A tryptophan on one strand of the ribosomal silencing factor RsfS lies among the hydrophobic and acidic residues that this 67-residue minibinder faces.

The target: MIKNRNFENQLIVDAVVDSMKSKKAKNIVVMDFGRMRQMVCDYFVICQAANTPQAEAIADSIIYNLRHTPGLHPIGIEGRQNAEWILLDYGSVVVHVFQEKARQFYRIEDLWADAEFTHVAETD

The starting binder, our first lead: MRREARAQVRRIARAVSELADPDDAPLLYVLALMVVADSGLTEEELIERLRREYREQRAIPERRRRR

This is the structural model for those sequences.
Amino acid sequence: MIKNRNFENQLIVDAVVDSMKSKKAKNIVVMDFGRMRQMVCDYFVICQAANTPQAEAIADSIIYNLRHTPGLHPIGIEGRQNAEWILLDYGSVVVHVFQEKARQFYRIEDLWADAEFTHVAETD
Amino acid sequence: MRREARAQVRRIARAVSELADPDDAPLLYVLALMVVADSGLTEEELIERLRREYREQRAIPERRRRR
């Protein structure tokens, strides 16, 4: 059922965004690929960290929270060694934690400019 | 389906990473996600497509490859 798939995806996206907010991530963006037929995932969730310790804390918080609710583990992790860009692949949702310079350098949002973008309001 | 595509993503990213900047590992993963979505290619064709995409991304004039 399409409703059940979207519900599970929305639960994952919401948990990721909440973890990012709890660690004070900036510039949180959700890219929804649902209107693009040829994608192997449904969402990117992207945020920005000020430094290496914060990037690590954000990624660790996401891994911890998703392990508990809804009970997911990453199926792929990249970039954790230097933490300039940490990628966590949860299948339907791929998470990106960037430091500012890496976000500006790689500009991955431009690769799928036709995705639906939601800019998440920041909290303090 | 998606599991099989993910195993292929990791294999082709690893194949190209041997000749790429190690700091670009997340970029290779993302580009691999993009190229695997195109059906009808052999793994060898996907590796060559990924290598081409990676070189194009590194060649973008406004992209800062050096800090």

All structures and binding effects here are computed, not measured. The binder's second helix lies across target Trp85 and Trp112, flanked by its first and third helices.

## Mutant 1

Is D23N/D24E/E62M/R64K predicted to bind more strongly than the current lead?

Result: No, binding weakens. In the binder's first loop, Asn23 still hydrogen-bonds to target Asn82, but its backbone bond to target Tyr106 disappears, a possible cause. Glu24 keeps its bond, and the third-helix replacements only graze the target.

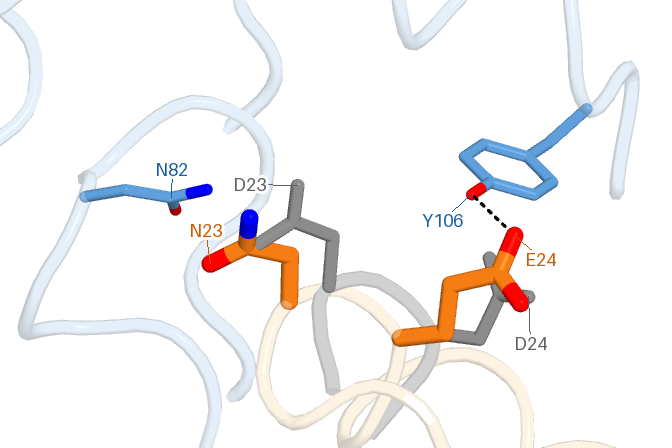
D23N/D24E beside target Asn82 and Tyr106, with old side chains gray, new ones orange and target residues blue. Each close-up shows one of several predicted models, with close polar atoms joined by dashes; the description keeps to bonds found in a majority of the models.

## Mutant 2

Does P26M/V36Y/E62D/R63V favor or disfavor predicted binding?

Result: It strongly disfavors binding. No reliable pose emerges, so contacts cannot explain why. In the lead, Pro26 of the second helix rests against target Trp85, and Arg63 against target Tyr106.

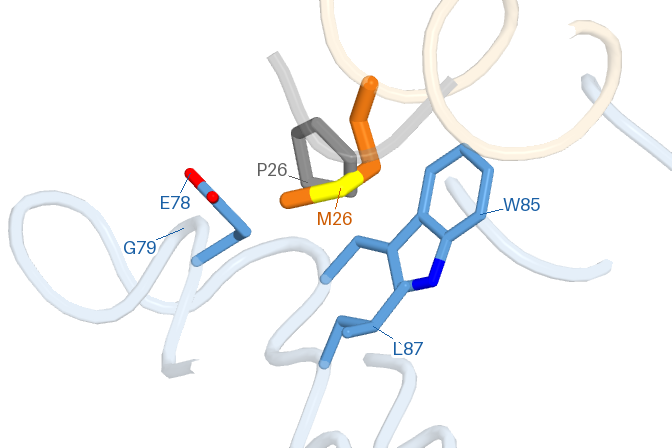
P26M with target Glu78, Gly79, Trp85 and Leu87.

## Mutant 3

Up, down or flat: predicted binding after P26I/R67Q?

Result: Down. Ile26 keeps proline's partners and adds target Leu87, but binder Asp23 loses its bond to target Asn82. Position 67 has no steady contact either way, and the cause remains unclear.

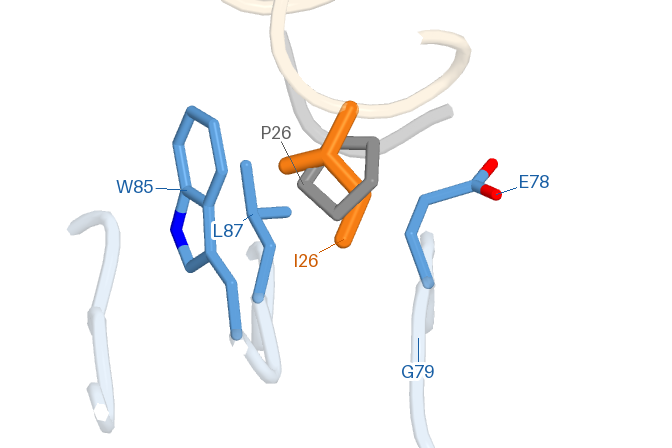
P26I with target Glu78, Gly79, Trp85 and Leu87.

## Mutant 4

What is the computed verdict on M34E/P61L?

Result: Beneficial. In the second helix, Glu34 keeps methionine's contact with target Trp112, adds a hydrogen bond to it and reaches target Met39. A carboxylate suits the indole NH. In the third helix, Leu61 meets target Phe105 and Tyr106, which proline did not engage. Either could explain the gain, and both carry forward.

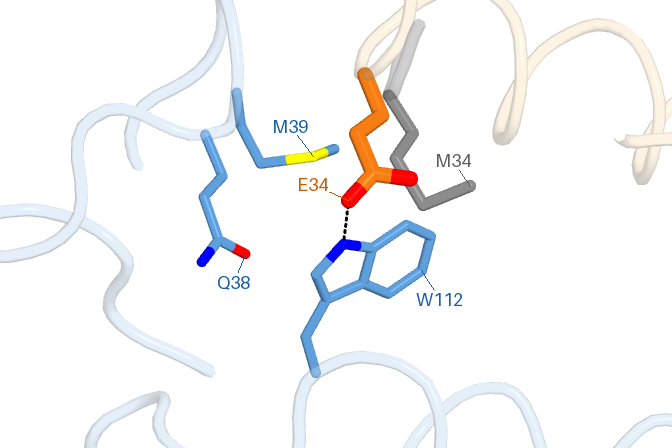
M34E with target Gln38, Met39 and Trp112.

## Mutant 5

Can R6K/D24A/P26A/Y29D be expected to help engage the target?

Result: No, it is highly detrimental, leaving no trustworthy pose. In the lead, first-helix Arg6 forms a salt bridge with target Asp89, and second-helix Tyr29 hydrogen-bonds to it. An aspartate at 29 might repel that acid.

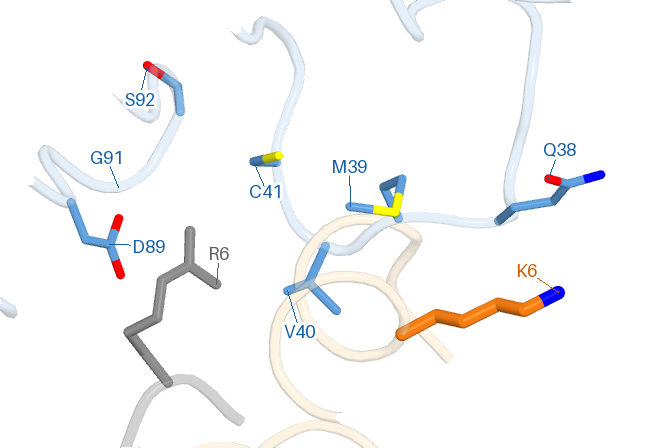
R6K overlaid on the earlier pose, with target Val40, Asp89 and Gly91.

## Mutant 6

Does D24L/P26Y/Y29W/R64V reduce predicted affinity?

Result: Yes, affinity seems to fall sharply, and the placement is uncertain. Leucine and valine cannot reproduce the side-chain hydrogen bonding of Asp24 and Arg64 around target Tyr106, and the larger rings may crowd the target's strands.

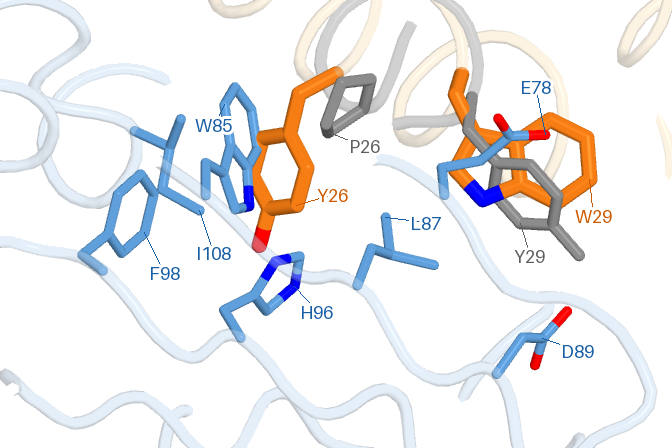
Y29W/P26Y overlaid on the earlier pose, with target Glu78, Trp85, Leu87 and Asp89.

## Mutant 7

Does L27I/A37V bring stronger predicted binding?

Result: No, it roughly matches the current lead, which stays. In the second helix, Ile27 keeps leucine's contacts with target Trp85 and Tyr106. Val37 reaches beyond target Met39 to Gln38 and Val40, without evident benefit.

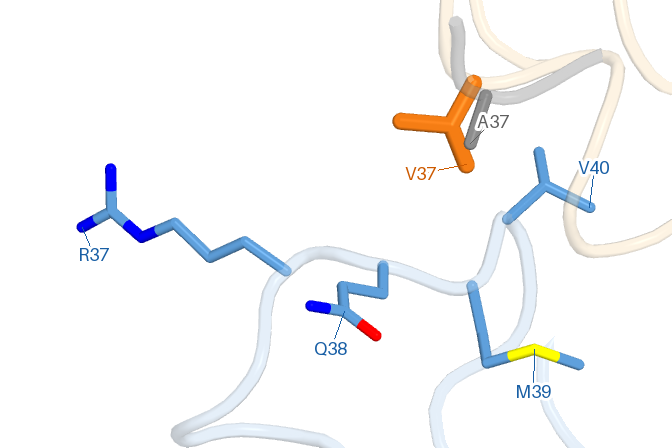
A37V with target Gln38, Met39 and Val40.

## Mutant 8

Is L27Y/R65Y modelled as favoring or disfavoring binding?

Result: It disfavors binding. Both tyrosines keep their predecessors' aromatic partners, but binder Val30 loses target Phe44, and binder Leu33 and Glu34 lose target Met39. Perhaps the extra bulk shifts the second helix.

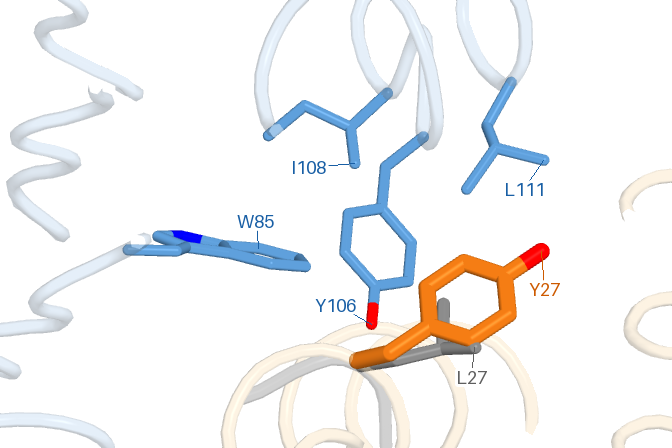
L27Y with target Trp85, Tyr106, Ile108 and Leu111.

## Mutant 9

Does R10Y/D23Y/P26D/L61Y send predicted binding up, down or nowhere?

Result: Far down. Tyr10 in the first helix forfeits arginine's bond to the backbone of target Ile75, and Tyr23 loses the bond to target Asn82. Asp26 brings negative charge near target Glu78. These costs apparently outweigh new bonds from Asp26 and Tyr61 to the target's backbone.

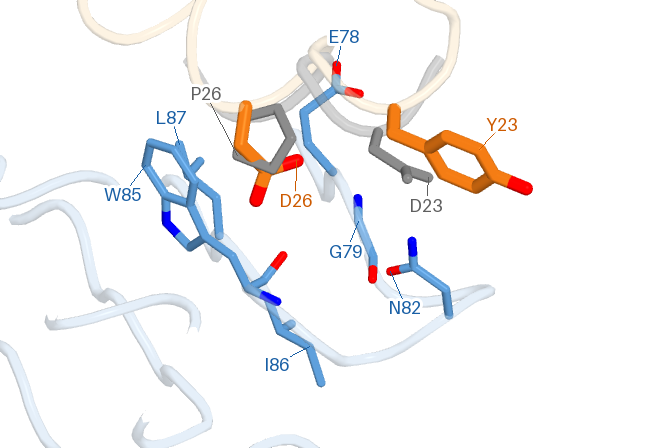
P26D/D23Y with target Glu78, Gly79, Asn82 and Trp85.

## Mutant 10

What is the predicted verdict on D23G/E34Q/E44R/Q57L?

Result: Detrimental. Gln34 only brushes target Trp112, losing the hydrogen bond, and Gly23 trades target Asn82 for a backbone bond to target Tyr106. Third-helix Leu57 gains target Leu111, seemingly too little to compensate.

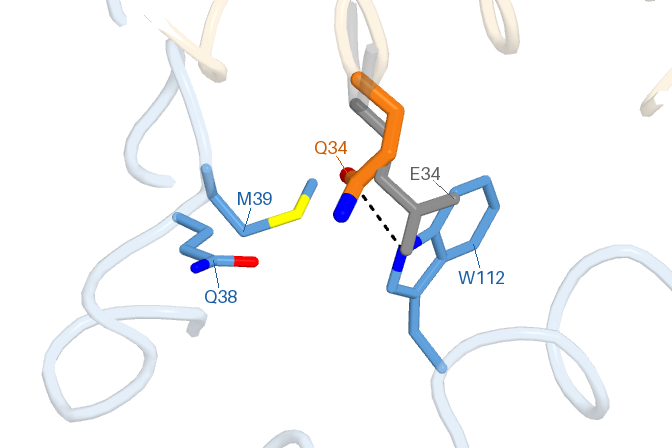
E34Q with target Gln38, Met39 and Trp112.

## Mutant 11

Can R2M/Q8L/R14E/V30T be regarded as beneficial for modelled binding?

Result: Yes. In the first helix, Met2 removes a positive charge near target Arg5 and touches target Gly91. In the second, Thr30 keeps target Phe44 and Trp112 while exchanging Trp85 for His96, a plausible neighbor for a hydroxyl. Binder Leu33 gains a backbone bond with target Val40. Positions 8 and 14 make no steady contact. All four replacements carry forward, with credit unresolved.

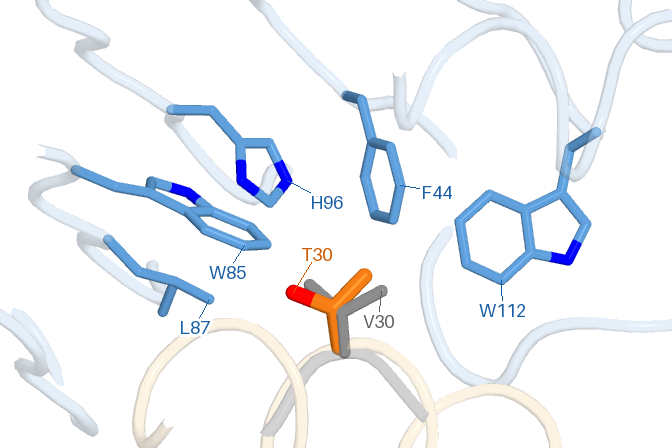
V30T with target Phe44, Trp85, His96 and Trp112.

## Mutant 12

Is D24N/L27H/T30S/Q57N expected to reduce affinity?

Result: Yes, affinity seems to drop steeply. Asn24 and His27 keep their partners, but Ser30 and Asn57 retain only glancing contacts. Lacking threonine's methyl group, serine probably underfills the space by target Phe44, His96 and Trp112.

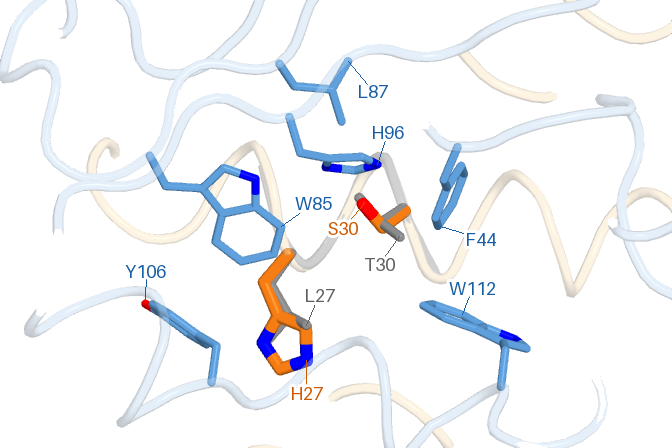
T30S/L27H with target Phe44, Trp85, His96, Tyr106 and Trp112.

## Mutant 13

Is R10K/L33V predicted to outbind the current lead?

Result: No, binding weakens. Lys10 preserves the bond to target Ile75. Second-helix Val33 gains target Cys41 but loses Phe44, Val94 and the backbone bond with Val40, suggesting that leucine's reach matters.

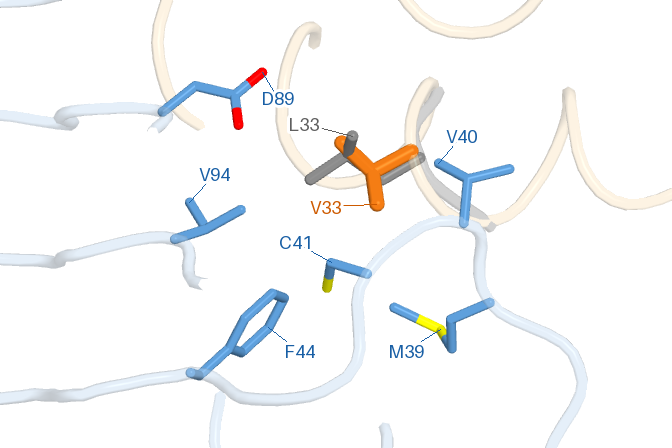
L33V with target Val40, Cys41, Phe44 and Val94.

## Mutant 14

Does R6N/R10L/L27N/E34L favor computed binding?

Result: It disfavors binding. Asn6 loses the salt bridge to target Asp89 and the bonds to the backbone of target Val40 and Gly91. Leu10 and Leu34 also give up hydrogen bonds. The lost polar links probably add up.

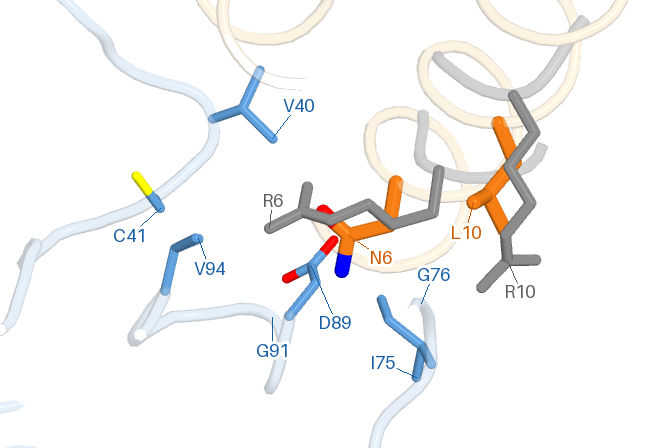
R6N/R10L with target Val40, Ile75, Asp89 and Gly91.

## Mutant 15

Up, down or flat: modelled binding after R6I/L27A/Y29T/E34Q?

Result: Sharply down. Ile6 and Thr29 both abandon target Asp89, although Thr29 hydrogen-bonds to target Glu78 instead. Gln34 again makes no bond to target Trp112. Burying Asp89 without its partners could be costly.

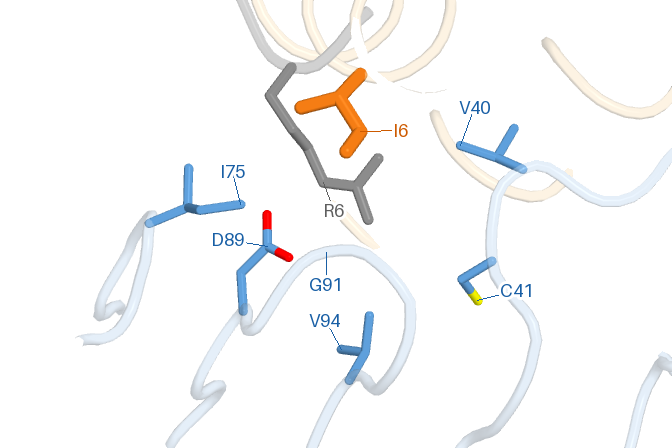
R6I with target Val40, Ile75, Asp89 and Gly91.

## Mutant 16

And the computed verdict on D24F/L27P/L33F/L61G?

Result: Severely detrimental, with no dependable pose to inspect. Proline at 27 may distort the second helix, and glycine at 61 removes the side chain that met target Phe105 and Tyr106.

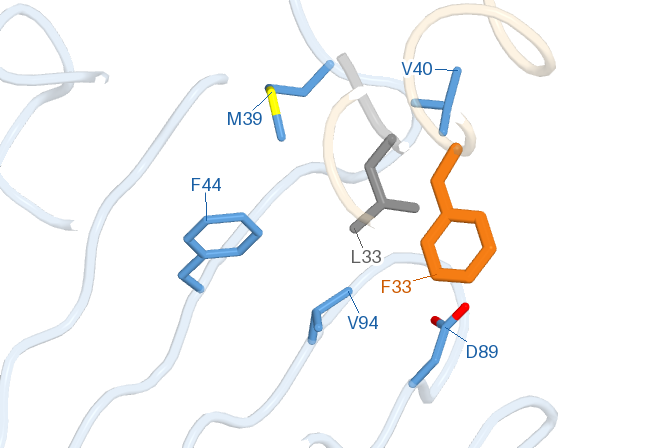
L33F overlaid on the earlier pose, with target Val40, Phe44 and Val94.

## Mutant 17

Can A5D/P26I be expected to benefit binding?

Result: No, it is about neutral, and the current lead stays. First-helix Asp5 gains target Val40, and Ile26 adds target Gly79 and Leu87. Binder Arg6 and Asp23 each lose a hydrogen bond, perhaps cancelling those gains.

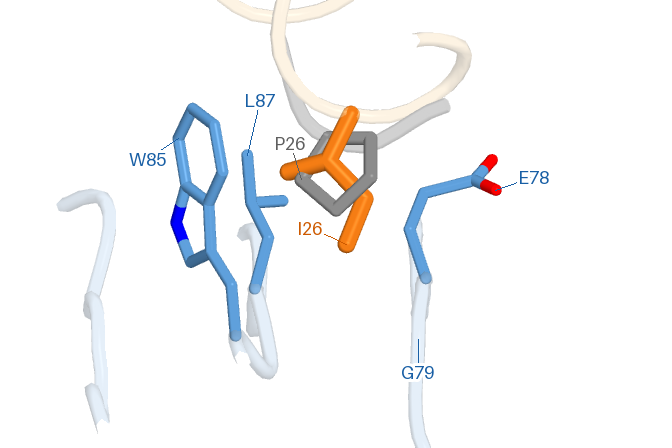
P26I with target Glu78, Gly79, Trp85 and Leu87.

## Mutant 18

Does Y29F/E34K/Q57L/R64Y reduce modelled affinity?

Result: Yes, affinity seems to decrease. Without a hydroxyl, Phe29 cannot hydrogen-bond to target Asp89, and Lys34 loses the bond to target Trp112. Leu57 and Tyr64 lose steady contact. Any of these might contribute.

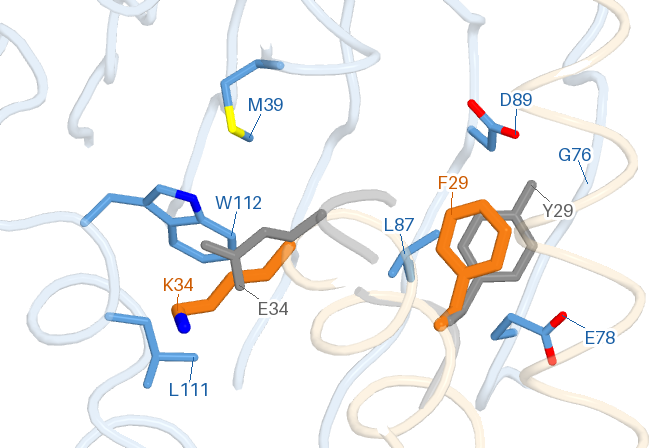
Y29F/E34K with target Glu78, Leu87, Asp89 and Trp112.

## What the target wants

The best predicted binder is mutant 11, which carries R2M/Q8L/R14E/V30T/M34E/P61L: MMREARALVRRIAEAVSELADPDDAPLLYTLALEVVADSGLTEEELIERLRREYREQRAILERRRRR

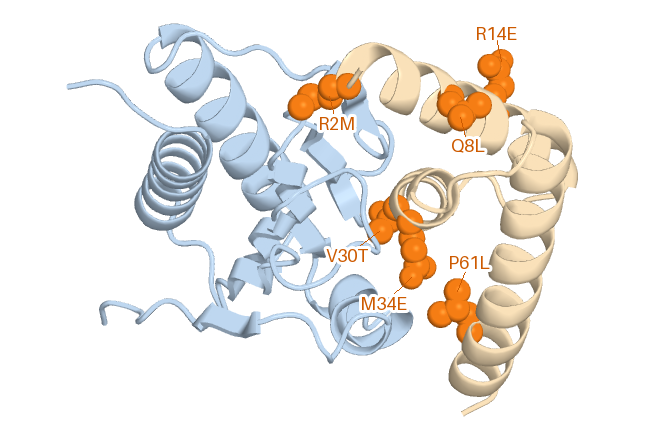
The final complex, with the target pale blue, the binder pale orange and side chains that differ from the start as orange spheres.

Every mutant combines replacements, so individual preferences are inferences. The predictions favor Arg6 and Tyr29 as partners for target Asp89, a basic residue at 10 for the backbone of target Ile75, and Asp23 and Asp24 for target Asn82 and Tyr106.

Along the second helix, they favor proline or perhaps isoleucine at 26, leucine or isoleucine at 27, threonine or valine at 30, leucine at 33 and glutamate at 34 for target Trp112. In the third, Leu61 and Arg64 suit the target's Phe105 and Tyr106.

They disfavor designs that put an acid near target Glu78 or Asp89, place large rings at 26 or 27, shorten side chains at 30 or 33, or strip Asp89 and Trp112 of their hydrogen-bond partners.